Researcher: How does a nanobody grip a surface where exposed strand backbone, which needs hydrogen-bond partners, runs between greasy side chains and positive charges? That is the problem posed by this site on a Bacterial toxin 50 domain-containing protein from Fusobacterium necrophorum.

The target sequence is: METARNILNDFQNTGEKIERDEKIIKEIVDTQGKYIGIYINEKGERSVTSRFTIHYDSKGTAHIVPANPRP

The starting nanobody is: QVQLQESGGGLVQAGGSLRLSCATSTHLSSFSLVAWFRQAPGKEREFVAVLFTPGGATDYANSVKNRFTISRDNAKNTVYLQMNSLKPEDTAVYYCAADSRSDGDIYNIDDLNWGQGTQVTVSS

Structure prediction before any mutation:
Amino acid sequence: METARNILNDFQNTGEKIERDEKIIKEIVDTQGKYIGIYINEKGERSVTSRFTIHYDSKGTAHIVPANPRP
Amino acid sequence: QVQLQESGGGLVQAGGSLRLSCATSTHLSSFSLVAWFRQAPGKEREFVAVLFTPGGATDYANSVKNRFTISRDNAKNTVYLQMNSLKPEDTAVYYCAADSRSDGDIYNIDDLNWGQGTQVTVSS
Repeated sequence: METARNILNDFQNTGEKIERDEKIIKEIVDTQGKYIGIYINEKGERSVTSRFTIHYDSKGTAHIVPANPRP
Repeated sequence: QVQLQESGGGLVQAGGSLRLSCATSTHLSSFSLVAWFRQAPGKEREFVAVLFTPGGATDYANSVKNRFTISRDNAKNTVYLQMNSLKPEDTAVYYCAADSRSDGDIYNIDDLNWGQGTQVTVSS
């Protein structure tokens, strides 16, 4: 929770933004190793990533999950 | 307070091998992960390898994949990094780091438990 808020504060608007219906619905940021996450692919394989997806919901809140280190 | 101590660094010719050790003050099962990072002069610290202590899964940075192997000896509370086919660009201080949080998947790297580091120098 605290770590996710820090990523949002430090890295929001620094990444690749994805839109739907002219609204930004997510943003992929690279924290350049400041934060690491455990990304789990569809096979259940774990990898370390410094990339995160910020998901913006319609209520103006966001949540953050680790993103594929090798898109 | 968990303590980590790296050893096994040194000077080696390109193409050579070294094995680093990370001795921990507690049983390895008390961690969720143990990882190696490295930092070359004037560069930021970068991820090298991780061992996920539940289940034993591993992952590696692309730059070291197929050359480095992370492993462990539970009886000795020690994690190893076997480094083969070393290149001058592998020259760095190597750090081990560990964390015990099992319910998180996002880490500020400053909050990990860090060792003191061991120097690896690869000459051409």

Modeller: All structures and binding effects here are computed predictions, not measurements. Numbering is sequential along each chain, without an antibody scheme. The binder's CDR3 pairs backbone to backbone with target Lys34, Ile36 and Ile38, while CDR2 and nearby framework meet target Arg46 to Val48 and Arg70. Each round is compared with the reference, the best design so far.

Researcher: What does I106V do in CDR3?

Modeller: It is expected to reduce affinity. Binder Ile106 rests against target Thr3, Phe52, Ile64 and Pro66. Valine, one carbon shorter, loses Ile64 and probably underfills this hydrophobic patch.

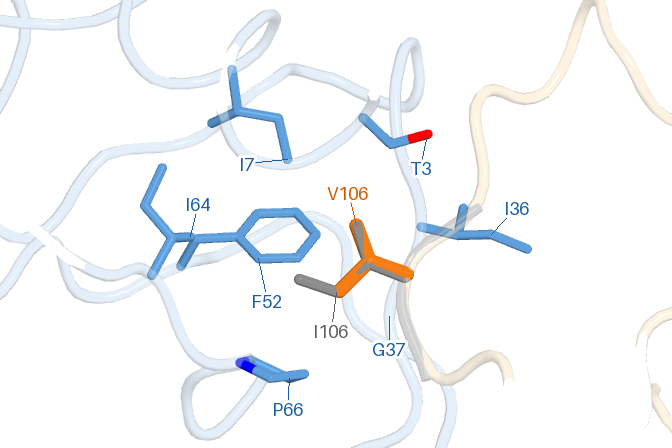
I106V near target Thr3, Phe52, Ile64 and Pro66, with the old side chain gray, the new orange and target residues blue. Only one of the repeated predictions is pictured each time, with dashes for its possible hydrogen bonds; only those that persist from model to model count as bonds in the text.

Researcher: And D105R, next door?

Modeller: Predicted affinity holds steady. The side chain trades target Pro66 for Ile40, while the backbone hydrogen bond to target Ile38 survives. Charge seems to matter little here.

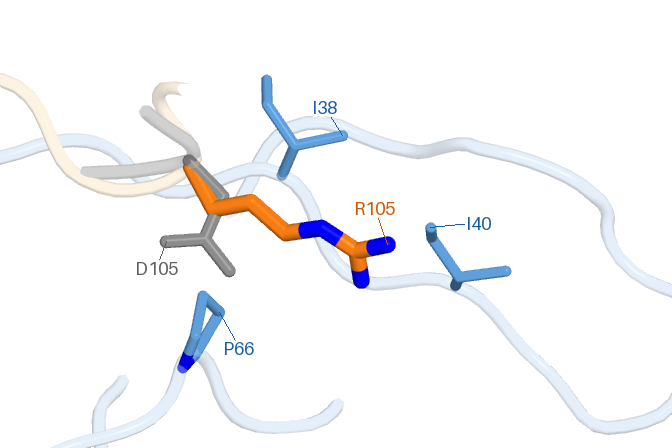
D105R with target Ile38, Ile40 and Pro66.

Researcher: What about D59N in CDR2?

Modeller: That is a predicted loss. Asparagine keeps aspartate's contact with target Ser47 and its hydrogen bond to the Val48 backbone, even adding one to the Arg46 backbone. Those contacts don't explain the loss, but removing negative charge near target Arg70 might.

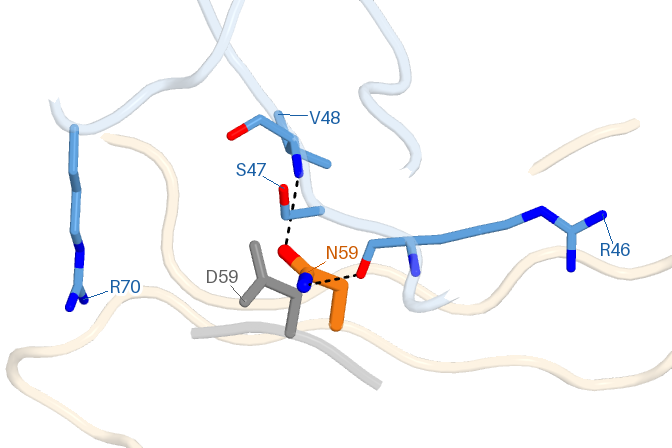
D59N with target Arg46, Ser47, Val48 and Arg70.

Researcher: How do P54E and I109V fare together?

Modeller: They are expected to enhance affinity, and both enter the reference. In CDR2, Glu54 grazes target Arg46, a complementary charge, where proline had no steady contact. In CDR3, Val109 keeps isoleucine's backbone bond to target Lys34 and its packing on Lys34 and Ile36, and adds Tyr35. Either change could be responsible.

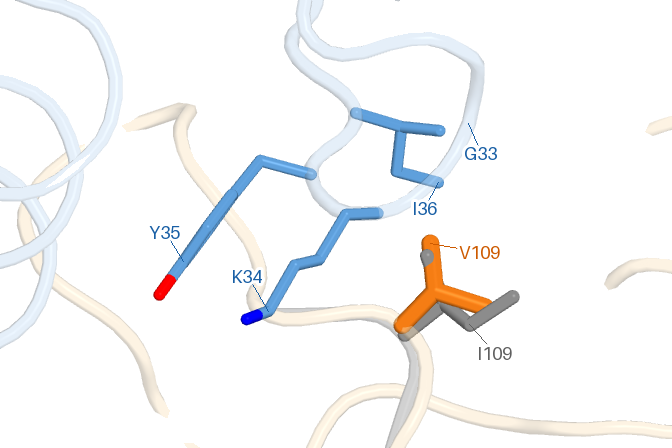
I109V with target Lys34, Tyr35 and Ile36.

Researcher: Suppose the next change is D105G.

Modeller: No real shift in affinity is predicted. Glycine gives up the backbone bond and packing with target Ile38, only brushing that strand. Binder Ile106 exchanges target Pro66 for Tyr35, and binder Tyr107 leaves Ile38. A new hydrogen bond from binder Asp103 to target Thr3 may help compensate.

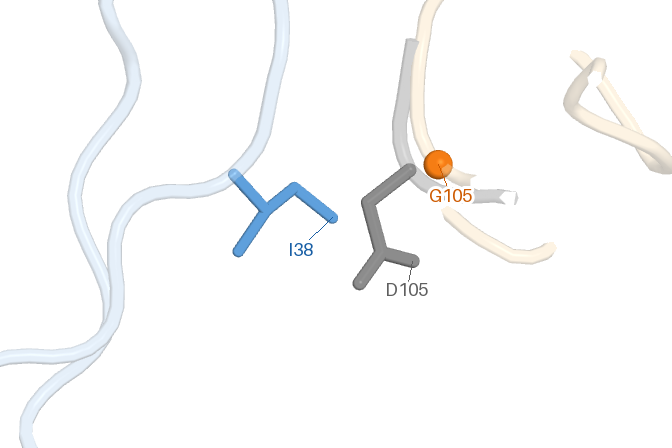
D105G beside target Ile38.

Researcher: What comes of F52L with N108S?

Modeller: The pair brings a predicted loss. Binder Leu52 still touches target Ile38 and Arg46, and binder Ser108 still touches Tyr35, but binder Tyr107 slips off Ile38. The smaller side chains may pack less snugly, though their effects cannot be separated.

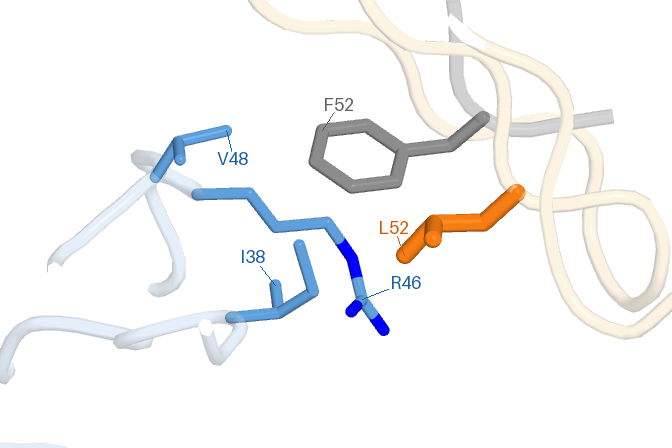
F52L with target Ile38, Arg46 and Val48.

Researcher: And F52Y with D103L?

Modeller: Affinity is expected to fall sharply. No reliable bound arrangement emerges, so there are no new contacts to interpret. Binder Phe52 lay against target Ile38 and Arg46, while binder Asp103 had no steady partner. Either the added hydroxyl or the greasy leucine could be at fault.

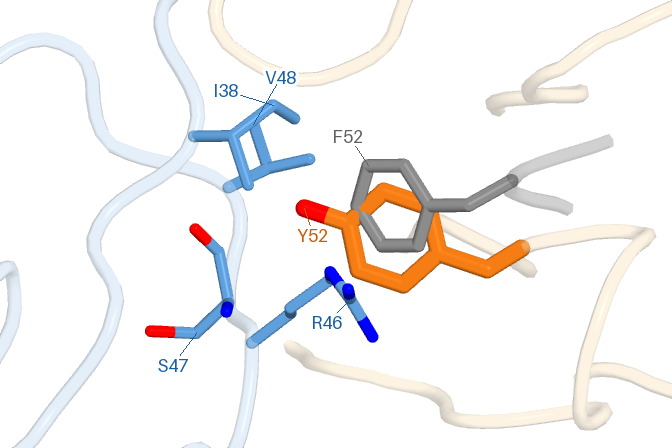
F52Y with target Ile38, Arg46, Ser47 and Val48.

Researcher: What if F52L accompanies D105G?

Modeller: Predicted affinity is about level with the reference. Binder Leu52 keeps target Ile38 but loses Arg46, and CDR3 rearranges much as with D105G alone. Leucine thus seems tolerable in this setting, which casts some suspicion on N108S in the earlier pair.

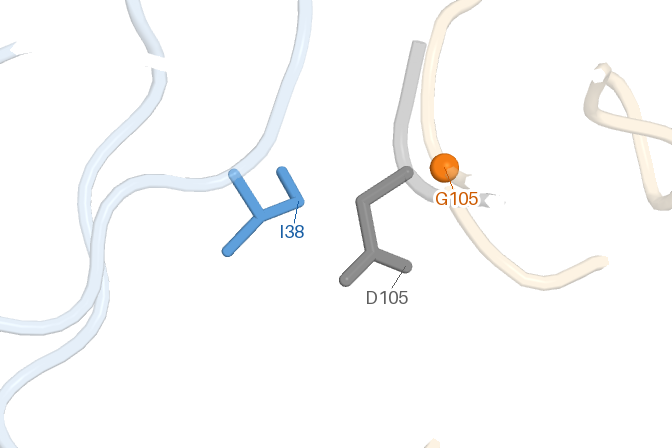
D105G next to target Ile38.

Researcher: Take F52N with D59E.

Modeller: That gives a large predicted loss. Binder Asn52 has no lasting contact, and Glu59 bonds to the backbone of target Ser47 instead of Val48. Binder Tyr107 also loses its packing on target Ile36 and Ile38, and binder Val109 leaves Tyr35. A small polar residue probably replaces the phenyl ring poorly, but the longer acid may share the blame.

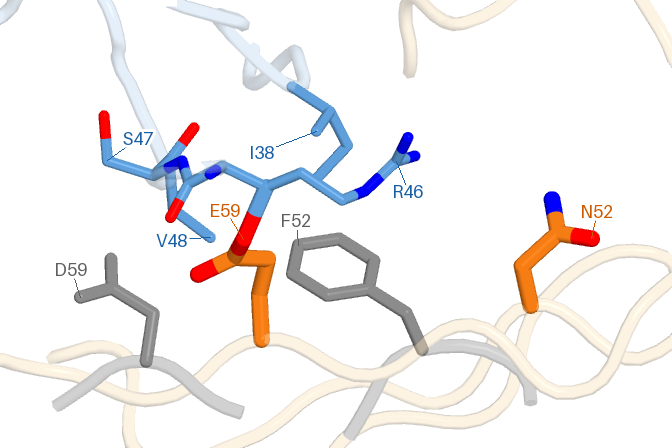
F52N and D59E with target Ile38, Arg46, Ser47 and Val48.

Researcher: How about S100G and N108D, both in CDR3?

Modeller: Together they give a predicted gain and are carried forward. Position 100 has no steady target contact before or after, and Asp108 lies against target Tyr35 as asparagine did. The contacts offer no explanation, though the acid may suit nearby target Lys34, or glycine may ease the loop's shape.

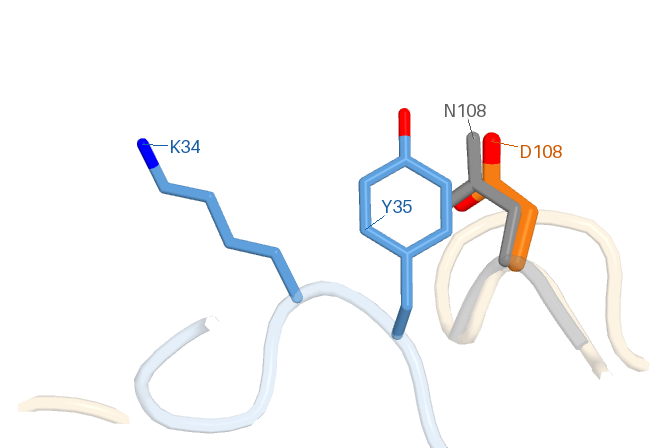
N108D with target Lys34 and Tyr35.

Researcher: What happens with I106V and Y107V?

Modeller: They are expected to reduce affinity greatly. Binder Val106 retains the reference's contacts with target Thr3, Phe52 and Pro66. Binder Tyr107 spanned target Ile36 and Ile38, whereas valine keeps the backbone bond but reaches only Ile36. I106V was already unfavorable alone, and losing the ring plausibly adds to that.

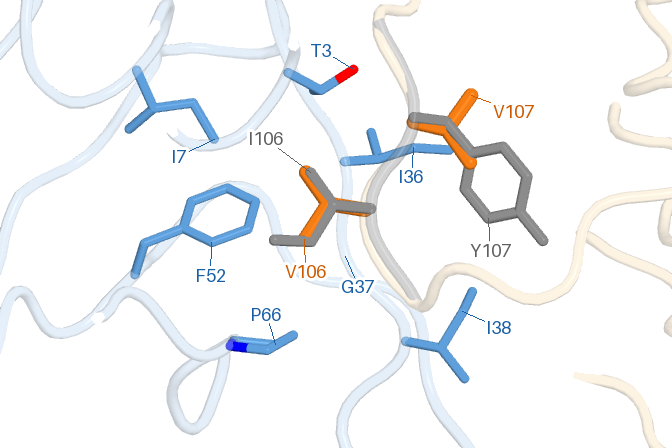
I106V and Y107V with target Thr3, Ile36, Ile38, Phe52 and Pro66.

Researcher: And F52M with D111M?

Modeller: A loss is predicted. Binder Met52 touches target Ile38 and Arg46 as phenylalanine did, and CDR3 position 111 has no steady target contact either way. The contacts leave the cause open, although a flexible chain might pack less firmly than a ring.

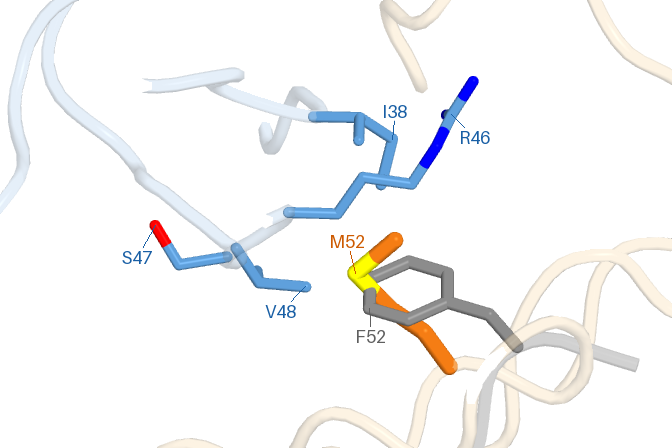
F52M with target Ile38, Arg46 and Val48.

Researcher: Where does F52L with Y107I land?

Modeller: It comes out as a large predicted loss. Binder Leu52 keeps both target partners, but Ile107 packs only on target Ile36. Binder Asp105 loses its backbone bond to Ile38, and binder Ile106 shifts off target Pro66. Since F52L was tolerated once, the missing tyrosine is the likelier cause.

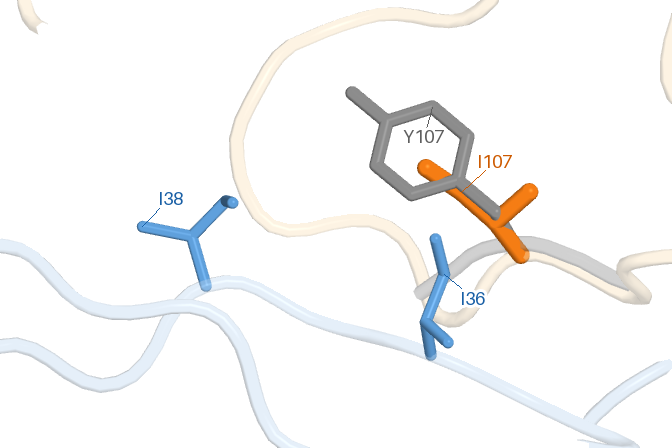
Y107I with target Ile36 and Ile38.

Researcher: What do G104D and L112F do in CDR3?

Modeller: They are expected to reduce affinity. Neither position had a steady partner; now Asp104 skims target Met1 and Phe112 meets target Ile36. Added contact doesn't account for a loss, so perhaps the loop needs glycine's flexibility.

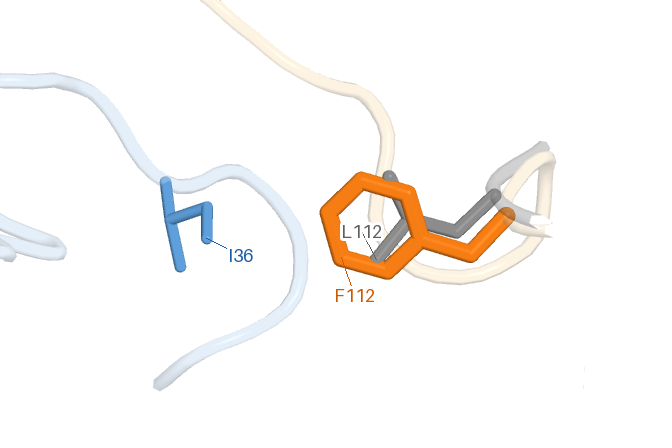
L112F beside target Ile36.

Researcher: What about I106M?

Modeller: This change is expected to enhance affinity, and it joins the reference. Methionine keeps target Phe52 and Pro66 and reaches Ala4 in place of Thr3. Binder Asp103 now touches target Met1 and bonds to the Glu2 backbone, while binder Asp105 regains Pro66. The unbranched chain may let the loop settle against the start of the target's helix.

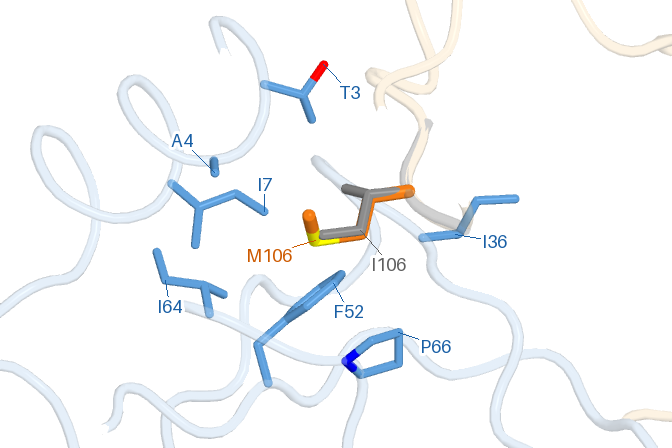
I106M with target Thr3, Ala4, Phe52 and Pro66.

Researcher: And D59E with M106F?

Modeller: The predicted loss is large. Binder Glu59 keeps the salt bridge that Asp59 makes to target Arg70 in the reference, but loses the Val48 backbone bond. Binder Phe106 touches more of the target, including Ile7, Ile64 and Val65, yet binder Asp103 lets go of Met1 and Glu2. The ring may crowd the loop, though neither change is isolated.

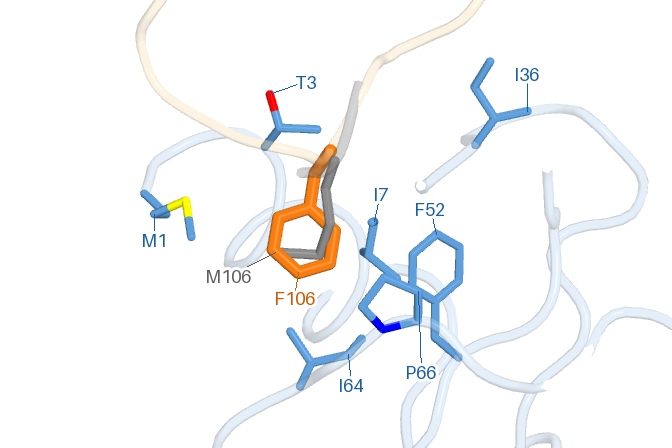
M106F with target Met1, Thr3, Ile7, Phe52, Ile64 and Pro66.

Researcher: How does D103S with Y107D fare?

Modeller: Affinity is expected to drop steeply. Binder Asp103 hydrogen-bonds to the target backbone from Met1 to Ala4, as suits an acid at the start of a helix, and serine holds none of this. Binder Asp107 keeps its backbone bond but packs on neither target Ile36 nor Ile38. Both changes plausibly contribute.

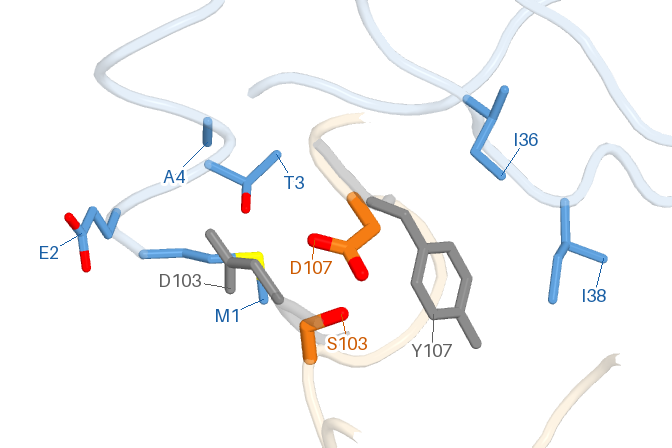
D103S and Y107D with target Met1 to Ala4, Ile36 and Ile38.

Researcher: What does D59Y do?

Modeller: It causes a large predicted loss. Tyrosine leans on target Arg46 and Val48 but forfeits the Val48 hydrogen bond and Arg70 salt bridge. Binder Tyr60 and Asn62 also lose their bonds to Arg70, and binder Glu54 its bond to Arg46. The short acid appears to organize this polar network.

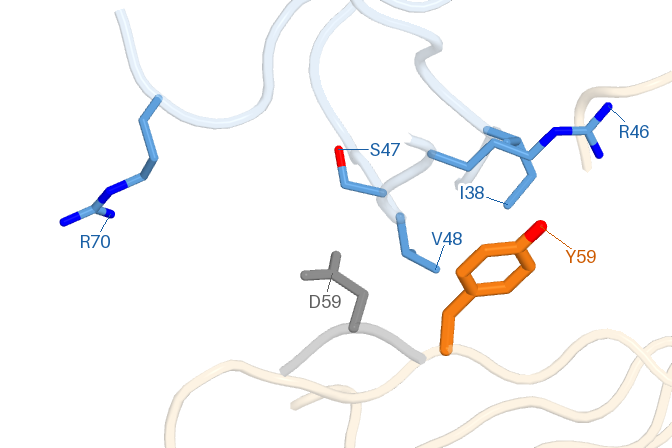
D59Y with target Arg46, Ser47, Val48 and Arg70.

Researcher: And Y107S?

Modeller: It is expected to reduce affinity. Serine preserves the backbone bond to target Ile36 but loses the packing on Ile36 and Ile38, and binder Asp103 releases target Met1 and Glu2. A new salt bridge from binder Asp108 to target Lys34 apparently cannot make up for the ring.

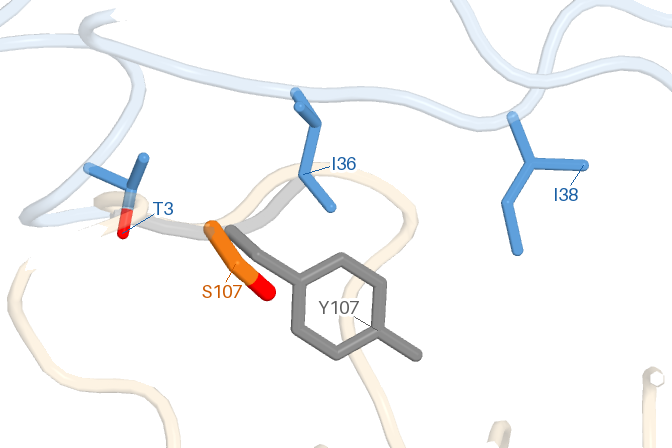
Y107S with target Thr3, Ile36 and Ile38.

Researcher: Which design is best overall?

Modeller: The one carrying P54E, S100G, I106M, N108D and I109V. It shows a large predicted gain over the start, with a confidently modelled interface.

Its sequence is: QVQLQESGGGLVQAGGSLRLSCATSTHLSSFSLVAWFRQAPGKEREFVAVLFTEGGATDYANSVKNRFTISRDNAKNTVYLQMNSLKPEDTAVYYCAADGRSDGDMYDVDDLNWGQGTQVTVSS

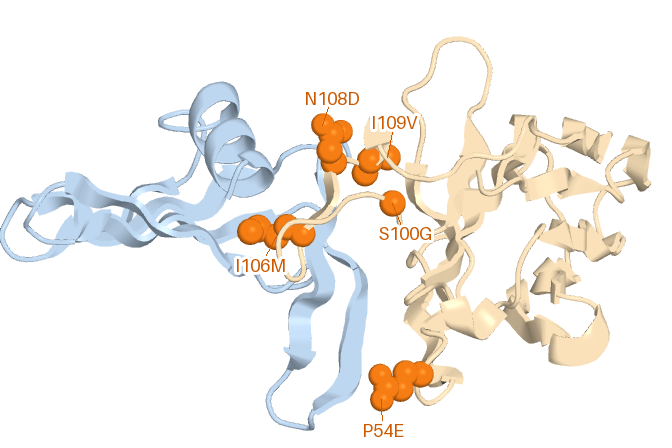
The final complex, with the target pale blue, the binder pale orange and side chains differing from the start as orange spheres.

Researcher: So what does this target want from a binder?

Modeller: The predictions favor CDR3 backbone pairing with the target strand, supported by binder Tyr107 across target Ile36 and Ile38 and a flexible hydrophobic Met106 against target Ala4, Phe52 and Pro66. They favor short acids at binder position 59, for target Val48 and Arg70, and at 103, for the helix start. Phenylalanine is the safest choice at binder position 52, while 105 is permissive. Binder Glu54, Gly100, Asp108 and Val109 are supported only as pairs.

The predictions argue against shrinking binder residues 106 or 107, replacing Asp59 and, less certainly, putting polar groups at binder position 52. Extra contacts are a poor trade when they displace the existing hydrogen bonds.